# Fitting a minibinder to a short-chain dehydrogenase

This site poses a mixed chemical problem: it is built largely from loops in which aromatic and aliphatic side chains lie beside charges and exposed backbone. A binder has to cover the greasy patches without leaving polar groups unpartnered.

The target is an NAD(P)-dependent dehydrogenase of the short-chain alcohol dehydrogenase family, from Pseudomonadales, and the binder has 82 residues. All structures and outcomes here are computed predictions, judged at the interface rather than measured.

Target: MQQWLVIGANSALAQAVLSRVKAAGHDYRGLSRNPPDDPNLARWQADETSLQAACAQWQAEGYQPTHVLICLGQLHNAELQPEKRLEDLHASALESLLYSNAALPALCLKHLLPLLKRSAAQVAICSARVGSIGDNHLGGWYAYRASKAALNMLVQTAAVEYARRAPDVRLMLFHPGTMDSPLSKPFQANVPAGKLFSAEFVADCLAQRYNELAQHEAGQAWFVDWQGQTVPW

Starting binder: MKLDFSGFDLNNEEQLAKLAEILDYMISYFDIQGDKELLEAVRNYIRELKRNDPEALERLREIARERGYDFLLQMIEEVISE

Predicted complex (target, then binder):
């Protein structure tokens, strides 16, 4: 019997994962900024205070998840637009994305540690290939690239400490590939069928990565794409 | 894999400008999603233009420069230099 904890349950990927978990009859709970009418999902403010309160309650209950998905962050929105040039780089965008995409997921690992330290939990954190410095040939997207590189460094650093304090926990940074979304609408007709992924397809890929994660060593976060290929840092 | 841009009339300046905008956005989007296959598909379309319609490619290059489509401009320059 699997016990799923989903932080960031409002994302399309997280919803597809939860649909898969429900269909399999597994137990789950989670945090959502905008929870649906689902008693297993609690509202939170997507900040450390509400995170800490939720984790303290779960610890008091003796809750021990077997699977954790941390799917937080943003690519851009009306206030946060893609940077194409240095002139587009603003401190406010850096601050916002570093917090939402890197700091908050890392703080999840901080506050989850008391729940997980005696467990064999398998933890996935949503990341992206563009967190890889070595693969950055195009440029642009300053704040987003930096936020995913910072996320990767923070999670790898946490993995080193988890190896001593929660040695049976395994951490992965998951790159979901190119998902179909409102952001792909301007060009989706130009792309062959099946090359923009549904959230359901990506959730199936992620499930396979969870099945493989226990085989990886403690102390090393597994940076992995939807196909199971290790992504270089 | 092959992207389909057959709906654009490359002799129509307005449609060519729209194509440039879409290509620039696609390059940026596929890159930030880390999708090397789709990004290479865009590059291959630009290679096809270099071979089959170099006048359209040069017009796209000019449009990209004029309108600040820097991702497209960079990719066109790379293909031209091959």
């Amino acid at each position: 019997m699997q016990q799923w904890l989903v932080i960031g349950a409002n994302s399309a990927l997280a919803q597809a994962v939860l649909s898969r978990v429900k269909a399999a009859g597994h137990d789950y709970r989670g945090l959502s900024r905008n929870p649906p009418d689902d008693p297993n999902l609690a509202r939170w403010q997507a900040d450390e205070t509400s995170l800490q309160a939720a984790c303290a309650q779960w610890q008091a209950e003796g809750y021990q998840p077997t699977h954790v998905l941390i799917c937080l962050g943003q690519l851009h929105n009306a206030e946060l637009q893609p940077e194409k040039r240095l002139e587009d780089l603003h401190a406010s965008a850096l601050e916002s994305l570093l917090y939402s995409n890197a700091a908050l997921p890392a703080l999840c690992l901080k506050h989850l540690l008391p729940l997980l330290k005696r467990s064999a939990a398998q933890v996935a954190i949503c990341s992206a290939r563009v967190g890889s410095i070595g693969d950055n040939h195009l440029g642009g997207w300053y704040a987003y690239r930096a936020s995913k590189a910072a996320l990767n460094m923070l999670v790898q650093t946490a993995a080193v400490e988890y190896a001593r304090r929660a040695p049976d926990v395994r951490l992965m940074l998951f790159h979901p590939g190119t998902m179909d979304s409102p952001l792909s609408k301007p060009f989706q007709a130009n792309v062959p069928a099946g090359k923009l992924f549904s959230a359901e397809f990506v959730a199936d890929c992620l499930a396979q990565r969870y099945n493989e994660l226990a085989q990886h060593e403690a102390g090393q976060a597994w940076f992995v794409d939807w196909q199971g290929q290790t992504v270089p840092w | 894999m092959k992207l389909d841009f057959s709906g654009f009339d490359l002799n129509n300046e307005e449609q060519l400008a729209k194509l440039a905008e879409i290509l620039d956005y696609m390059i940026s989007y596929f890159d930030i999603q880390g999708d090397k296959e789709l990004l290479e598909a865009v590059r291959n379309y630009i290679r096809e233009l270099k071979r089959n319609d170099p006048e359209a490619l040069e017009r796209l290059r000019e449009i990209a420069r004029e309108r600040g489509y820097d991702f497209l401009l960079q990719m066109i320059e790379e293909v031209i230099s091959e």

Each step mutates the baseline, the best design so far. Residues belong to the binder unless marked as the target's.

## Step 1

The mutations are F to Q at position 30 and D to L at position 70. F30, in helix 1, rests against target T178 and F187; D70, in helix 4, forms a salt bridge with target R85. With both made, predicted binding goes down sharply. Q30 hydrogen-bonds to target T178, while L70 touches target K84 and R85 without pairing charges. Losing either the ring or the bridge could be responsible. The baseline stands.

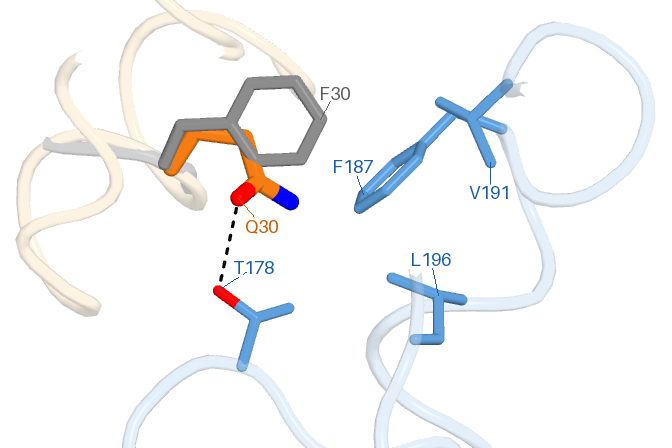
F to Q at position 30 near target T178 and F187, with the old side chain gray, the new one orange and target residues blue. In every panel, a dashed line is a polar contact in that particular model; a bond that most other predictions lack is treated as absent in the text.

## Step 2

F to Y at position 8 alters a loop residue that grazes target N190. Predicted affinity turns out about the same. Y8 is equally peripheral, which probably explains the tolerance. The mutation is not kept.

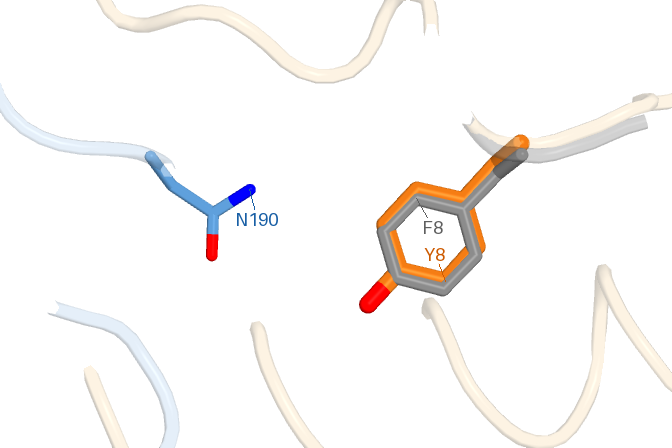
F to Y at position 8 beside target N190.

## Step 3

D to Y at position 4 accompanies Q to Y at position 74. The D4 backbone hydrogen-bonds to target N190, and Q74, in helix 4, to the target H137 backbone. The predicted direction of binding is essentially flat. Y4 keeps its backbone bonds and covers target V191 and P192; Y74 trades its bond for contact with target L138. Gains and losses may cancel, and neither mutation is kept.

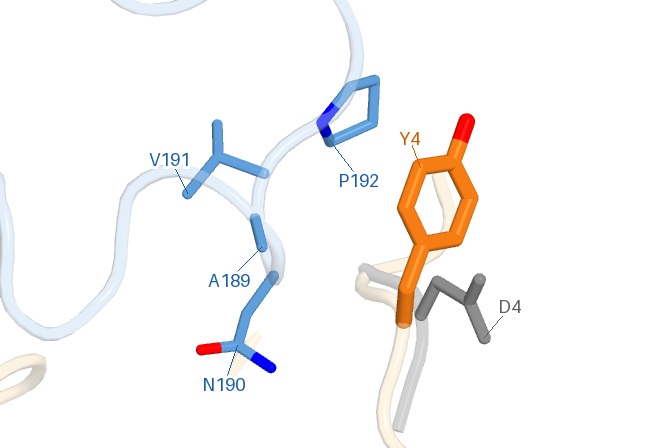
D to Y at position 4 near target N190, V191 and P192.

## Step 4

F to Y at position 30 comes with F to A at position 71. F30 meets target T178 and F187; F71, in helix 4, lies against target K84, L138 and G140. The pair strongly disfavors binding in the prediction. Y30 keeps its neighbors, but A71 only brushes target L138. Either the added hydroxyl or the missing ring could be costly. The baseline stands.

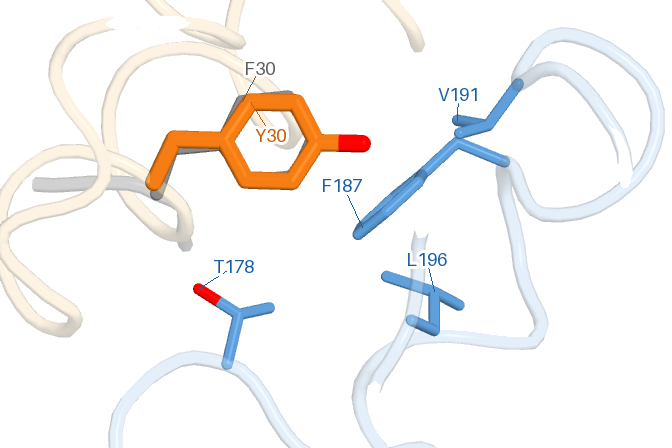
F to Y at position 30 among target T178, F187, V191 and L196.

## Step 5

F to Y at position 30, against target T178 and F187, is now evaluated alone. The computed call is strongly unfavorable. Y30 retains these contacts, but S28 loses its hydrogen bond to target W141 and L38 leaves target T178. This mutation suffices for a large drop, leaving step 4's A71 unjudged. The hydrophobic spot probably accommodates polar groups poorly, which also fits Q30. F30 stays.

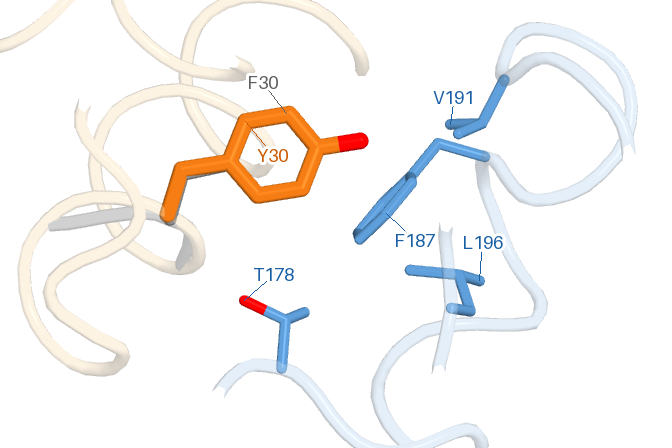
The lone F to Y mutation at position 30 near target T178 and F187.

## Step 6

D to I at position 31 replaces a helix 1 residue that touches target L138 and forms a salt bridge with target R145. If you make this mutation, predicted binding goes up. I31 gives up the bridge and settles against target W141. Covering the indole with a hydrophobic side chain seems worth more than the charge pair. This becomes the baseline.

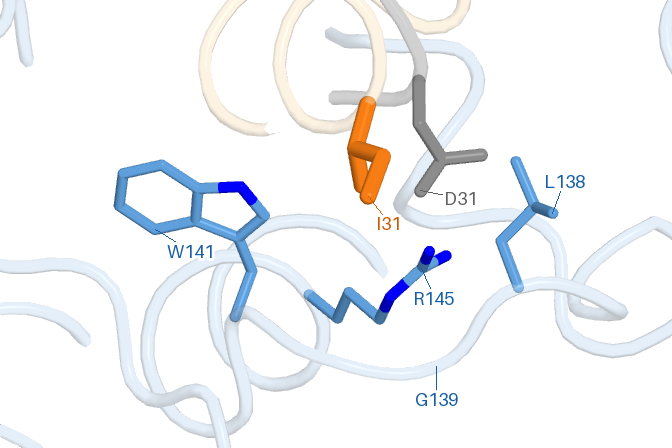
D to I at position 31 near target L138, W141 and R145.

## Step 7

Y to H at position 29 joins I to V at position 31. Y29, in helix 1, hydrogen-bonds to target S181 and the M179 backbone and touches target L183, S184 and F187; I31 meets target W141. Predicted affinity turns out much lower. V31 still reaches target W141, but the shorter H29 loses its hydrogen bonds, making it the likelier cause. Neither is kept.

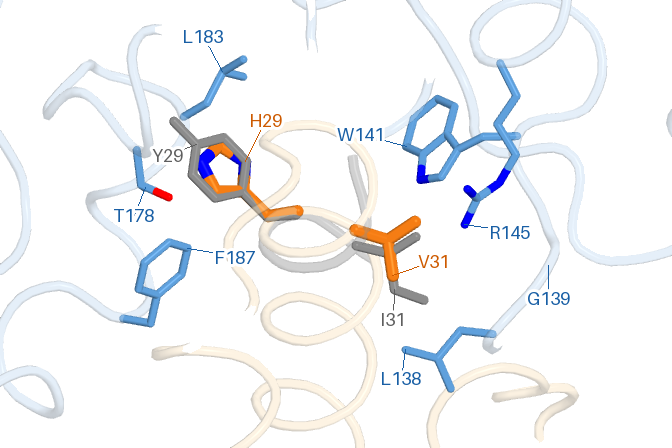
Y to H at position 29 and I to V at position 31 near target L183, F187 and W141.

## Step 8

The mutations are I to L at position 22 and D to S at position 35. I22, in helix 1, skims target P186, F187 and N190; loop residue D35 hydrogen-bonds to target T178. The predicted direction is upward. L22 sits firmly against target P186 and F187, and S35 keeps the bond without a charge. Closer hydrophobic fit is a plausible reason, though neither mutation is isolated. Both enter the baseline.

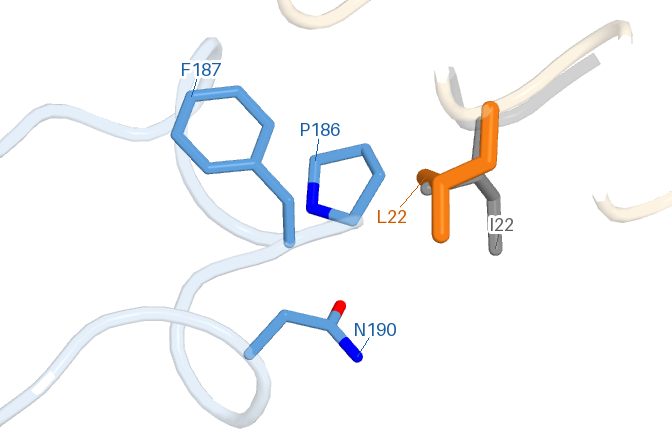
I to L at position 22 near target P186, F187 and N190.

## Step 9

I to T at position 31 is paired with L to R at position 39. I31 contacts target L138 and W141; L39, in helix 2, also meets target L138. Together they are predicted to disfavor binding strongly. T31 loses target W141, while R39 brings a charge to the target leucine. Both plausibly weaken the hydrophobic patch. The baseline stands.

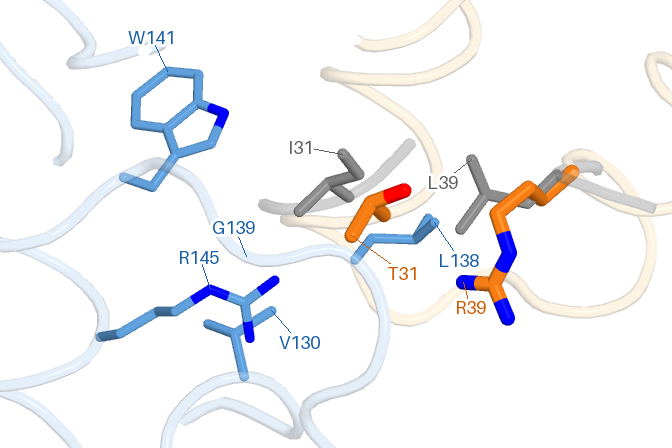
I to T at position 31 and L to R at position 39 around target L138 and W141.

## Step 10

Helix 1 receives M to I at position 26 and S to E at position 28. M26 touches target F187, and the S28 backbone hydrogen-bonds to target W141. The computed call is unfavorable. These contacts survive and E28 adds a salt bridge to target K84, but L22 loses target P186 and F187. That disturbance may outweigh the bridge. Neither is kept.

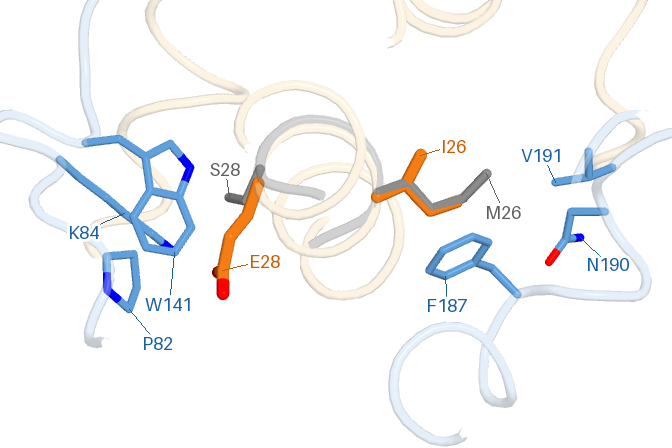
M to I at position 26 and S to E at position 28 near target F187, K84 and W141.

## Step 11

D to S at position 4 accompanies Q to N at position 33. D4 holds target N190 through its backbone; Q33, ending helix 1, touches target T178 and hydrogen-bonds to the target M179 backbone. With both made, predicted binding roughly stays put. S4 preserves the backbone bonds, while N33 loses its bond, which therefore looks dispensable. The baseline stands.

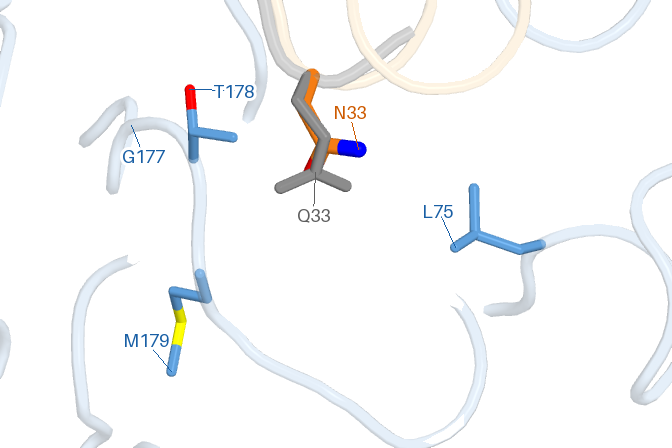
Q to N at position 33 near target T178 and M179.

## Step 12

Y to H at position 29 returns, with Q to D at position 33. Both original residues hydrogen-bond to the target M179 backbone, and Y29 also to target S181. Predicted affinity turns out far lower. H29 retains only target L183 and F187; the D33 backbone bonds to target H175. The parallel with step 7 points toward losing the tyrosine, although the new charge may contribute. Neither is kept.

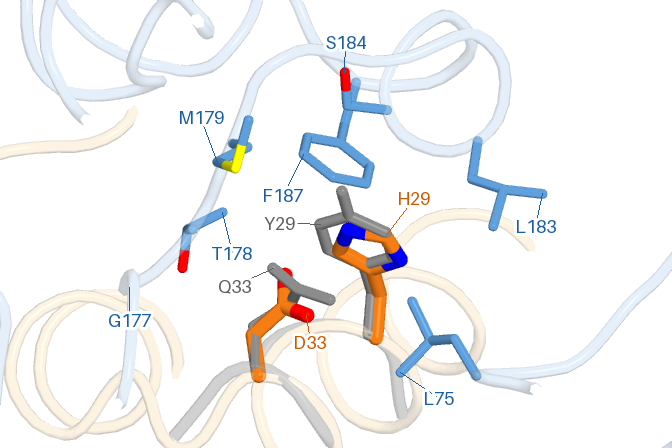
Y to H at position 29 and Q to D at position 33 near target T178, M179 and F187.

## Step 13

I to Y at position 32 comes with S to V at position 35. I32, in helix 1, nestles among target L75, W141 and Y144; S35 hydrogen-bonds to target T178. The predicted direction is steeply downward. Y32 adds a bond to the target L75 backbone, but V35 has no hydroxyl for target T178, and Y29 loses target S181. Crowding by the ring or the lost bonds could explain it. The baseline stands.

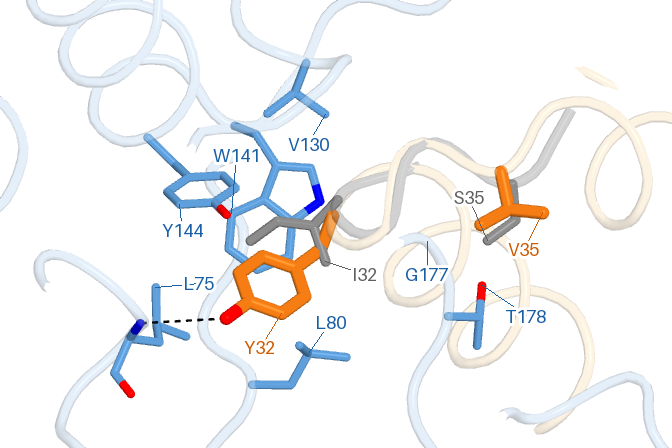
I to Y at position 32 and S to V at position 35 near target L75, W141, Y144 and T178.

## Step 14

The mutations are R to Y at position 43 and Q to E at position 74. R43, in helix 2, grazes target L138, whose backbone now hydrogen-bonds to Q74. The pair disfavors binding in the model. Y43 remains marginal. E74 forms a salt bridge with target K84 while D24 loses its own, so the new bridge may merely displace the old. Neither is kept.

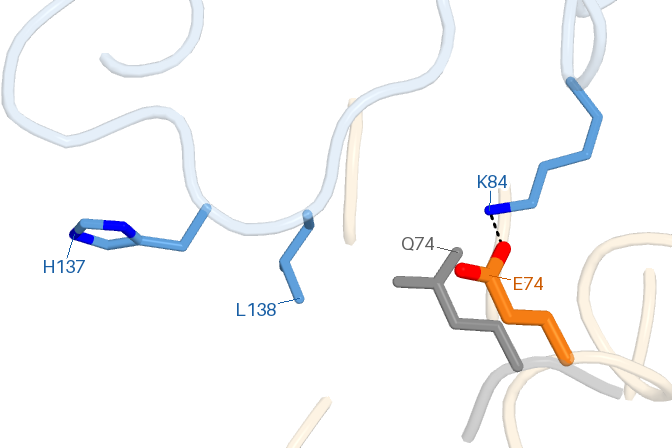
Q to E at position 74 near target K84, H137 and L138.

## Step 15

G to I at position 34 changes the loop after helix 1, where glycine lightly brushes target R129 and H175. The computed call is strongly unfavorable. I34 contacts target R129 and V130, but Y29 loses its bond to target S181, and Q33 its bond to target M179. The turn probably needs glycine's small size or backbone freedom. G34 stays.

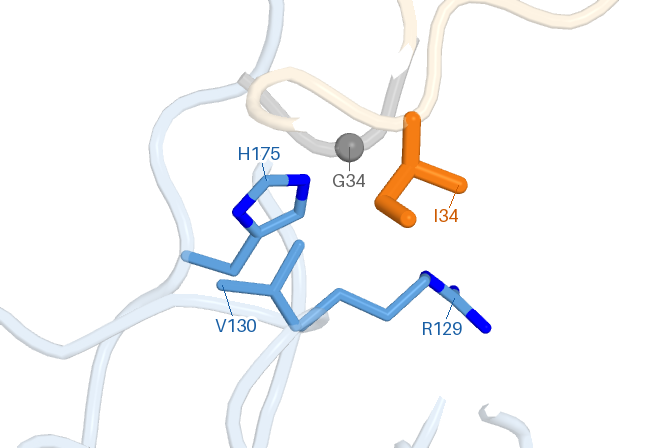
G to I at position 34 near target R129, V130 and H175.

## Step 16

Y to M at position 25 joins I to E at position 31. Y25, in helix 1, touches target L80, P186 and F187 and hydrogen-bonds to the target L183 backbone; I31 meets target L138 and W141. With both made, predicted binding goes down. M25 loses the bond, and E31 trades target W141 for a salt bridge with target R145. This fits the hydrophobic preference of step 6, though M25 may share the cost. The baseline stands.

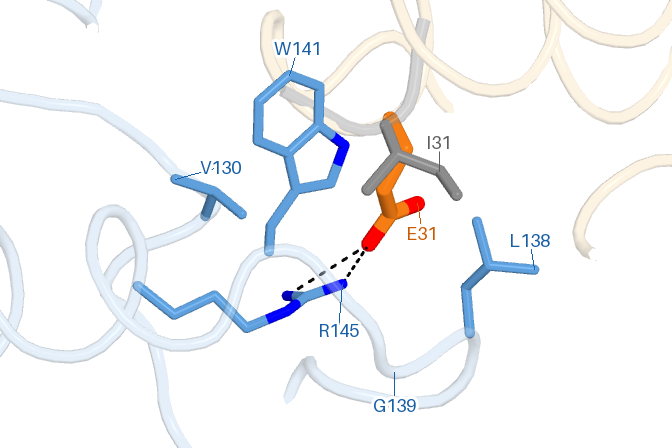
I to E at position 31 near target L138, W141 and R145.

## Step 17

I to A at position 31 is paired with D to E at position 70. I31 lies against target L138 and W141, and D70 pairs with target R85. Predicted affinity turns out lower. A31 scarcely reaches the patch, and E70 touches target R85 without a salt bridge. Either loss could account for the drop. Neither is kept.

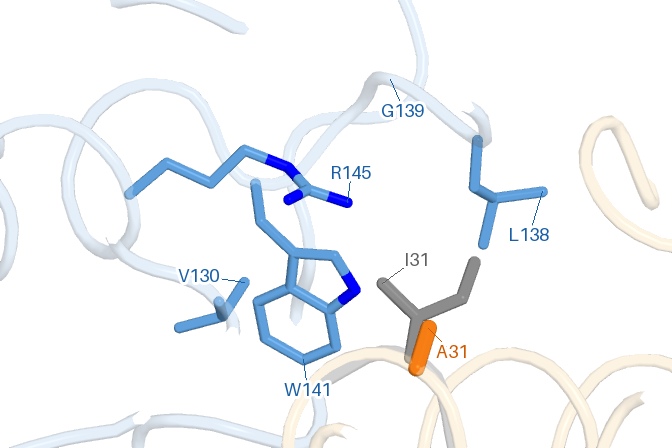
I to A at position 31 near target V130, L138 and W141.

## Step 18

The mutations are I to M at position 32 and R to K at position 67. I32 sits among target L75, W141 and Y144; R67, in helix 3, has no lasting target contact. The predicted direction is upward. M32 keeps the same neighbors and K67 remains off the interface, so the contacts do not explain the gain. Flexible methionine may fit better, but it is not tested alone. Both enter the baseline.

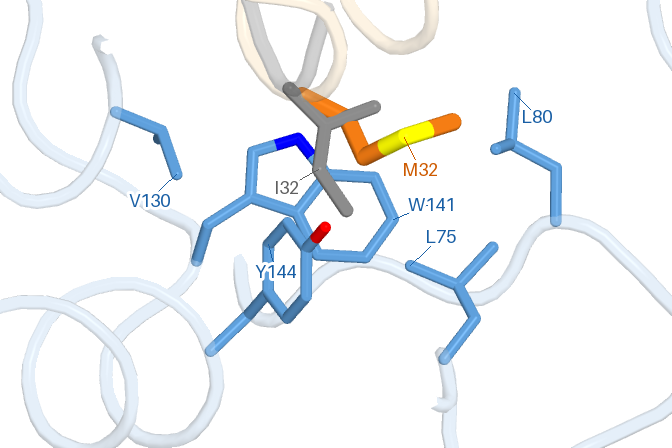
I to M at position 32 among target L75, W141 and Y144.

## What this target wants

The best design carries L22, I31, M32, S35 and K67. It is predicted to bind far better than the start, with a confidently modelled interface.

Final binder: MKLDFSGFDLNNEEQLAKLAELLDYMISYFIMQGSKELLEAVRNYIRELKRNDPEALERLREIAREKGYDFLLQMIEEVISE

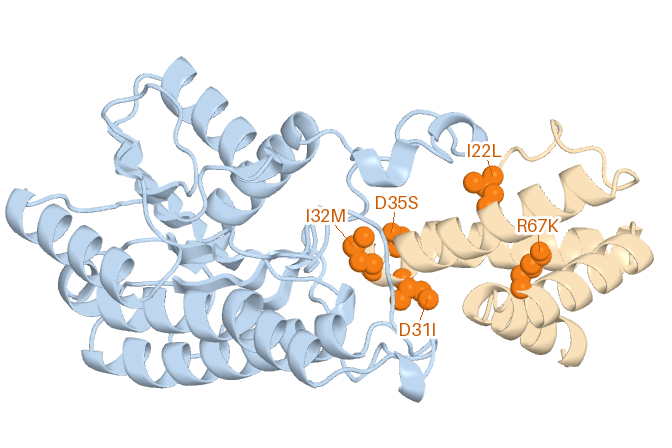
The final complex, with the target pale blue, the binder pale orange and the side chains that differ from the start as orange spheres.

The predictions favor an interface carried by helix 1 across two hydrophobic patches. Around target F187, they favor phenylalanine at position 30, supported by L22 and by Y25 and Y29, whose rings cover surface while their hydroxyls can reach target backbone. Around target W141, they favor isoleucine at position 31 and an aliphatic chain such as methionine at 32.

The adjoining loop does best with glycine at 34 and a small hydrogen-bonding residue at 35 for target T178. The best design also retains salt bridges from D24 and D70 to target K84 and R85. Positions 4 and 8 appear tolerant.

The clearest things to avoid are tyrosine at 30 and isoleucine at 34. Paired mutations also argue, less directly, against histidine at 29, small or polar residues at 31, tyrosine at 32, and extra acids near target K84.